User: The target is Spore-associated protein A, from Actinomycetes.

Target sequence: MKLMNKLGRTAASLAVVAAATTGVTVSGVGTASAGAYGCAGSEVSGSPRAFYGEGDYLNTVVAYVHTYWDGTNNCEVAVKQVFAGQSTRTAITLYTNWGEKTDSDYYSWYAGPVVVKGVGSCVWEEVDMWDDNGREIAQSFNGDKHNCG

Starting antibody Fv, each chain numbered sequentially: VH: DVQLQESGPSLVKPSQTLSLTCSVTGDSVDRGSWSWIRKFPGNRLEYMGYVDYDGDTFYNPSLKSRISITRDTSKNQYYLDLNSVTTEDTATYYCANLYGEYWGQGTLVTVSA VL: DIVLTQSPATLSVTPGNSVSLSCRASQSVGYKLHWYQQKSHESPRLLIKFASERDSGIPSRFSGSGSGTDFTLSINSVETEDFGMYFCQQSGTDNRTFGGGTKLEIK

Reply: All structures and binding effects here are computed predictions that only experiments could confirm.

User: What do heavy D27E, R31S and Y53A do together?

Reply: This mutant is expected to be a weaker binder than the start. In CDR-H2, heavy Y53 lies against target K101, V116 and K117 and hydrogen-bonds to the V115 and K117 backbone; alanine loses all of that. In CDR-H1, heavy E27 gains packing against target W98 while heavy S31 largely gives it up. Losing the tyrosine plausibly matters, though its effect is not isolated. The start remains the working design.

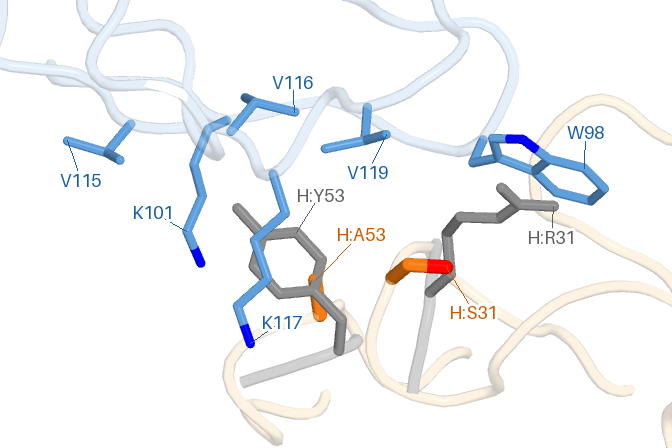
Heavy Y53A and R31S near target W98, K101 and K117, with old side chains gray, new ones orange and target residues blue. Here and below, any dashes link polar atoms that lie close in one sampled model; some don't hold up in repeat predictions, and the text doesn't count them.

User: What about light K32R?

Reply: A weaker binder is expected, so lysine stays. This CDR-L1 residue rests against target E126 and forms a salt bridge with it. Arginine bridges to both E126 and D128 and hydrogen-bonds to target T93 and Y95, but loses the packing. The added polar contacts may not repay that loss.

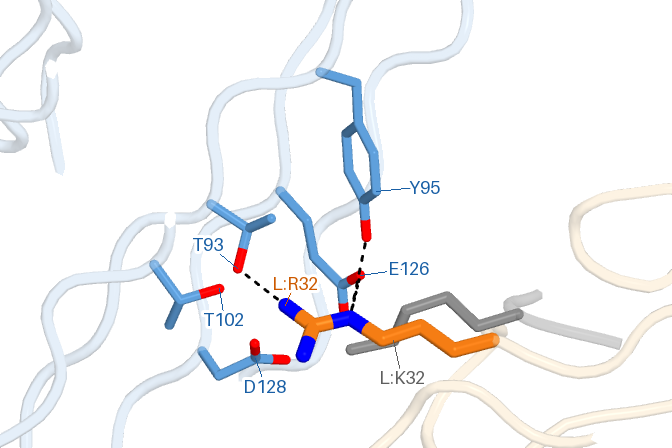
Light K32R beside target T93, Y95, E126 and D128.

User: And heavy R31F with light S28G and F50L?

Reply: That combination is expected to be a much weaker binder and is dropped. Originally, heavy R31 touches target W98, light S28 in CDR-L1 hydrogen-bonds to target Q139, and light F50 in CDR-L2 meets target Y95, W124 and F141. Leucine may fit that aromatic patch less well than a flat ring, but the mutant cannot be placed reliably, so the cause is uncertain.

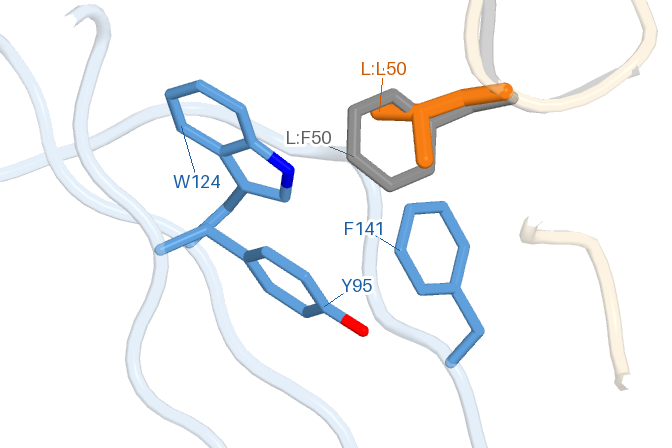
Light F50L, overlaid on the earlier design's pose, with target Y95, W124 and F141.

User: Suppose light F50L comes with light S28Y and heavy D56E.

Reply: Again the expectation is a much weaker binder, and the start is retained. Heavy D56 in CDR-H2 pairs with target K101; glutamate keeps the charge but lengthens the reach, while light S28Y puts bulk near target Q139. No dependable pose emerges. Both mutants share light F50L, which casts suspicion on it without isolating it.

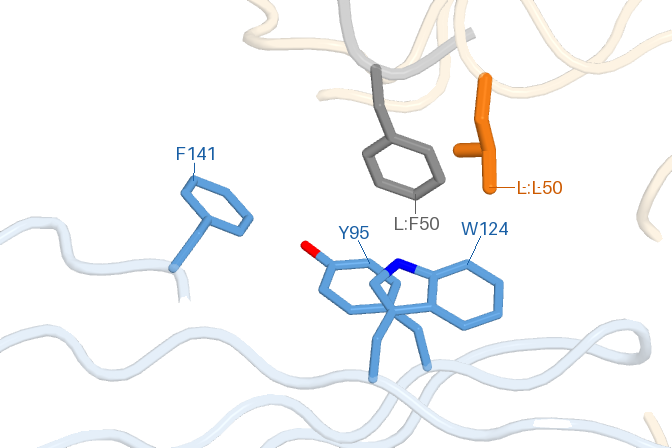
Light F50L among target Y95, W124 and F141.

User: How does heavy D52W fare alone?

Reply: It is expected to make a much weaker binder, so aspartate stays. Heavy D52 in CDR-H2 forms a salt bridge with target K101, which a bulky, neutral tryptophan cannot do. That may be the cost, although the new contacts are too uncertain to describe.

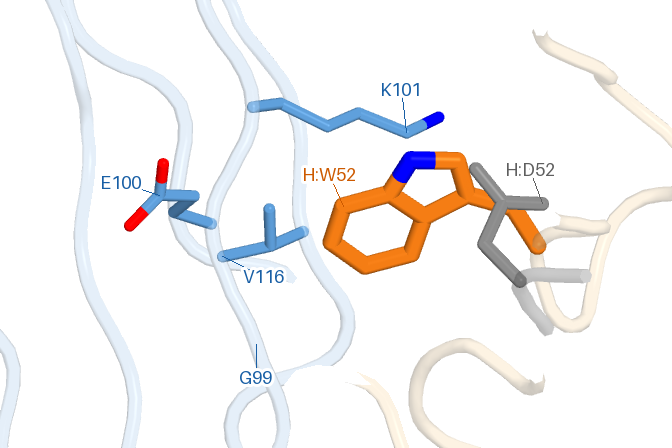
Heavy D52W near target G99, E100, K101 and V116.

User: And heavy Y99F?

Reply: This mutant is expected to be a weaker binder and is set aside. Heavy Y99 in CDR-H3 hydrogen-bonds to target E100, and phenylalanine lacks the hydroxyl. Without a trustworthy pose, losing that bond is only a possible explanation.

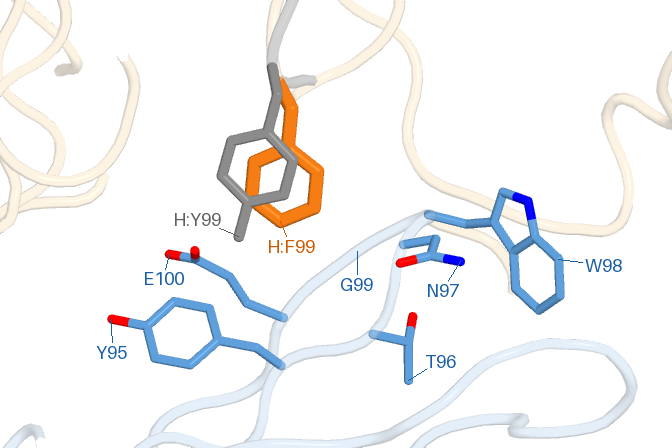
Heavy Y99F alongside target Y95 through E100.

User: What happens with light G92Y?

Reply: A stronger binder is expected, and it becomes the working design. Glycine at this CDR-L3 position makes no lasting contact, whereas tyrosine reaches out to hydrogen-bond with target E136 and lie against Q139. Elsewhere, heavy Y99 gains contact with target N97 and hydrogen bonds to the T96 and G99 backbone. A ring with a polar tip seems to suit the unused surface.

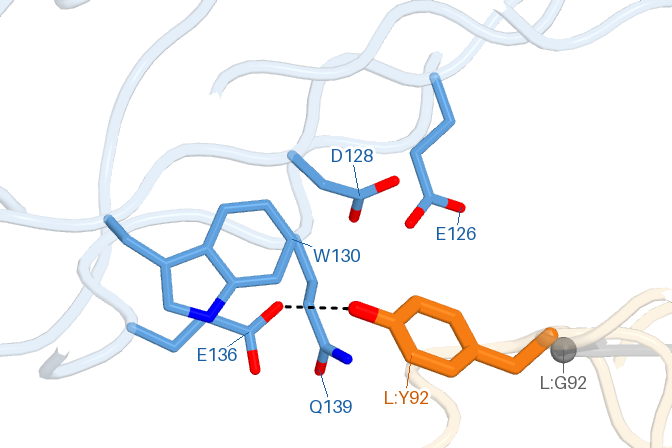
Light G92Y with target D128, W130, E136 and Q139.

User: What about heavy T57V and L98I with light Y92A?

Reply: Compared with the working design, this is expected to be a weaker binder, so none is kept. Light A92 loses the tyrosine's contacts, light S28 and G30 lose backbone hydrogen bonds to target Q139, and light Y31 leaves target F141. In CDR-H3, heavy L98I trades packing against target E100 for glancing contacts, while heavy position 57 stays off the interface. New contacts from heavy S33 and Y53 apparently do not compensate.

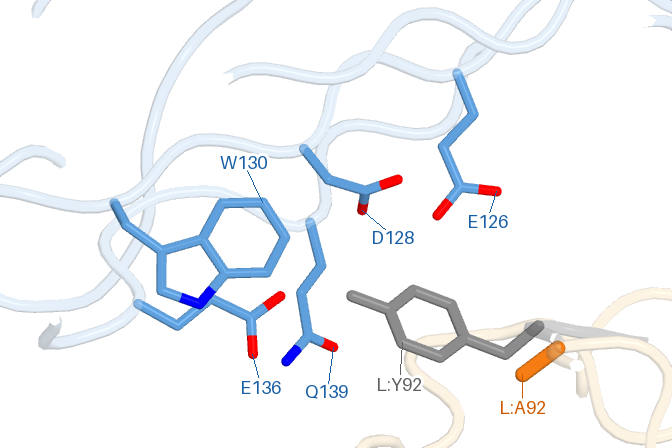
Light Y92A near target W130, E136 and Q139.

User: What does light K32R do in the current working design?

Reply: Here it is expected to give a stronger binder and is carried forward. Arginine preserves the lysine's hydrogen bond to target Y95 and its packing and salt bridge with E126, then adds a bridge to D128. Its broad charged group now serves both acids without sacrificing packing, perhaps because light Y92 helps position it.

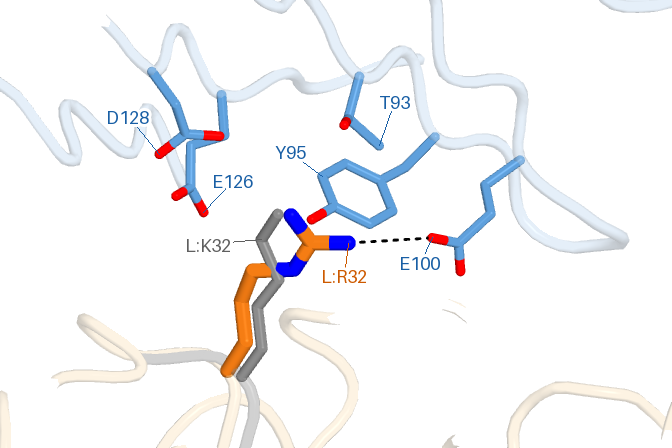
Light K32R with target Y95, E126 and D128.

User: And light Y92A by itself?

Reply: The result is expected to be a much weaker binder, so tyrosine stays. Alanine loses the hydrogen bond to target E136 and the packing against D128 and Q139. Light S28, G30 and Y31 again lose contacts with target Q139 and F141, suggesting that the tyrosine also steadies neighboring CDR-L1.

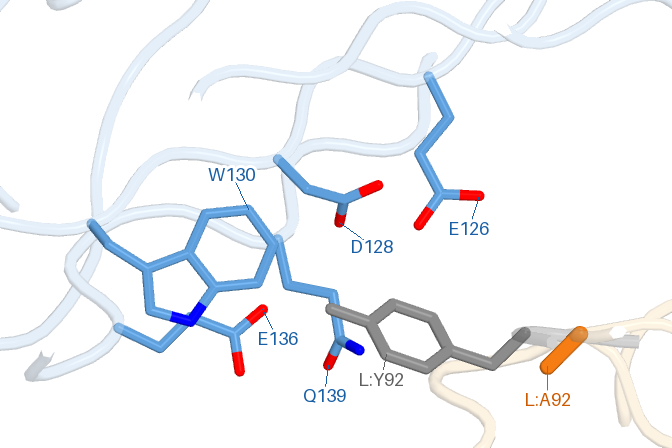
Light Y92A beside target D128, E136 and Q139.

User: How about heavy L98F?

Reply: It is expected to bind about equally well, and leucine is retained. Phenylalanine covers target G99 as well as E100, but light R96 loses its salt bridge to target E100, and light D94 comes close to that like charge. These effects may cancel.

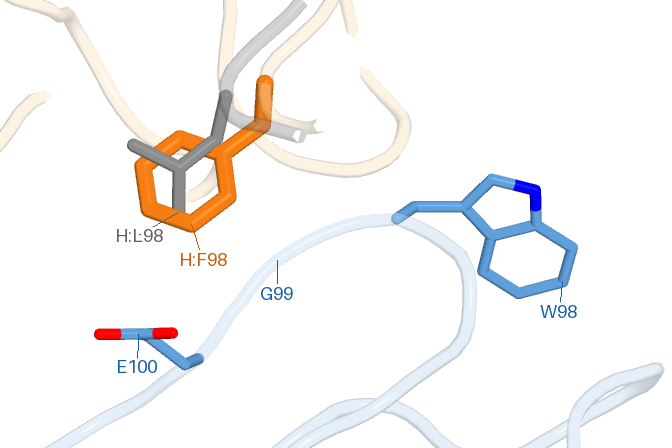
Heavy L98F next to target W98, G99 and E100.

User: What if heavy D52W and Y99F are combined with light T93G?

Reply: Together they are expected to make a stronger binder, and all three enter the working design. Heavy W52 exchanges a salt bridge for broad packing across target G99, E100, K101 and V116. Heavy F99 still touches target N97 and G99, but loses Y95, W98 and the backbone hydrogen bonds. Heavy Y53 shifts its hydrogen bond from target V115 to K117 and leaves K101, while heavy L98 gains target G99. Light position 93 in CDR-L3 has no stable contact either way, though glycine might loosen the loop.

Each heavy replacement is unfavorable alone in the starting design, so context appears to matter, and no single replacement can take the credit.

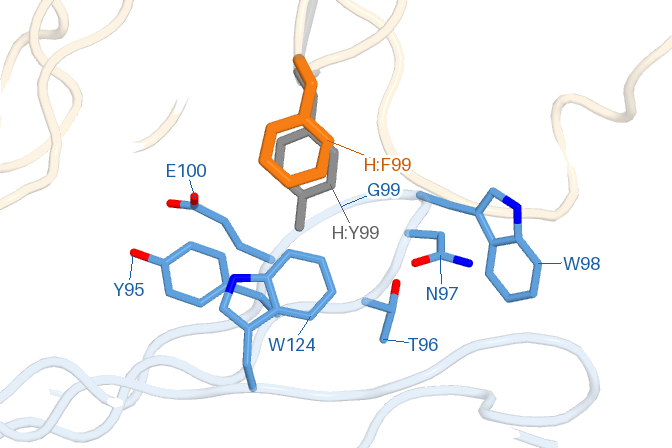
Heavy Y99F near target Y95, T96, N97 and G99.

User: How does heavy L98F behave in this setting?

Reply: Now the mutant is expected to be a stronger binder, making it the working design. Both leucine and phenylalanine lie against target G99 and E100, so the contacts do not explain the gain. A flat ring may fit better over glycine with these new neighbors.

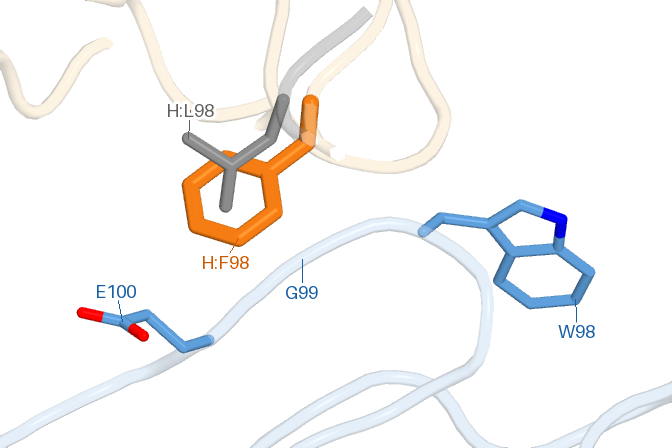
Heavy L98F with target W98, G99 and E100.

User: What about heavy F98I and F99Y with light Y92A?

Reply: A much weaker binder is expected, leaving the working design unchanged. Heavy Y99 recovers wider packing and hydrogen bonds to the backbone of target T96 and G99, and heavy Y53 gains contacts too. However, heavy I98 loses target G99, and light A92 loses target E136 and Q139. Those losses probably dominate, consistent with light Y92A alone.

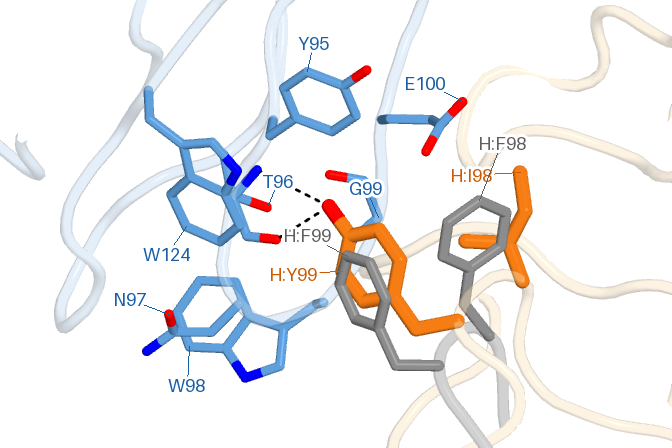
Heavy F99Y and F98I alongside target Y95 through E100.

User: And heavy S28L and W52D with light Y92G?

Reply: This mutant is expected to be a much weaker binder and is not adopted. Heavy D52 restores the salt bridge to target K101 but surrenders the tryptophan's packing, and light G92 cannot reach target E136 or Q139. Heavy position 28 in CDR-H1 stays out of contact, while heavy S33 gains a hydrogen bond and heavy Y53 trades one for packing. Removing two aromatic side chains is the likely cost, though their shares are unknown.

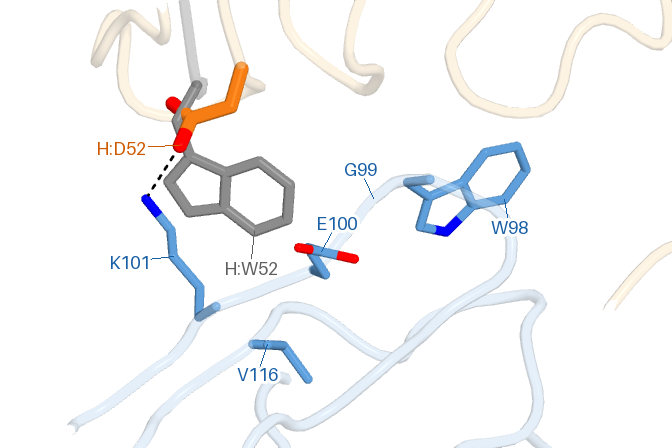
Heavy W52D near target G99, E100, K101 and V116.

User: What does heavy R31Q do?

Reply: Binding is expected to be about the same, so arginine stays. Both side chains rest against target W98, suggesting that positive charge is unnecessary here. Heavy W52 also swaps contact with target E100 for W98.

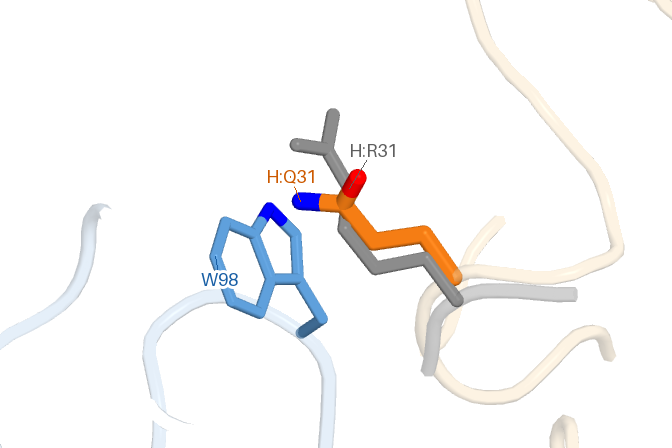
Heavy R31Q beside target W98.

User: Which design is best overall, and what does this target want from a binder?

Reply: The best carries heavy D52W, L98F and Y99F with light K32R, G92Y and T93G. It is expected to be a much stronger binder than the start, with a confidently predicted interface.

Its sequence: VH: DVQLQESGPSLVKPSQTLSLTCSVTGDSVDRGSWSWIRKFPGNRLEYMGYVWYDGDTFYNPSLKSRISITRDTSKNQYYLDLNSVTTEDTATYYCANFFGEYWGQGTLVTVSA VL: DIVLTQSPATLSVTPGNSVSLSCRASQSVGYRLHWYQQKSHESPRLLIKFASERDSGIPSRFSGSGSGTDFTLSINSVETEDFGMYFCQQSYGDNRTFGGGTKLEIK

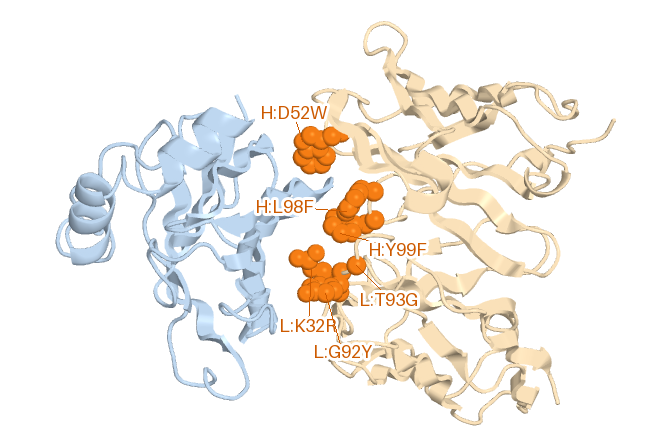
The final complex, with the target pale blue, the binder pale orange and side chains that differ from the start as orange spheres.

The predictions favor aromatic side chains laid across the target's strands, flanked by complementary charges. The clearest case is light Y92 at target E136 and Q139. With it present, light R32 suits target E126 and D128. Heavy W52, F98 and F99 cover the target around N97 to K101, but are favored only in the combined setting.

The modelled interface also keeps light F50 on the target's aromatic patch, heavy Y53 at target K117, and a long side chain at heavy position 31 against target W98. Salt bridges join heavy D54 and D56 to target K101, light E53 to target K145, and light R96 to target E100.

The predictions disfavor shrinking light Y92 and, less certainly because they are never isolated, light F50L, heavy Y53A and isoleucine at heavy position 98. They also favor revisiting a replacement once its neighbors change, since the same side chain can cost in one setting and help in another.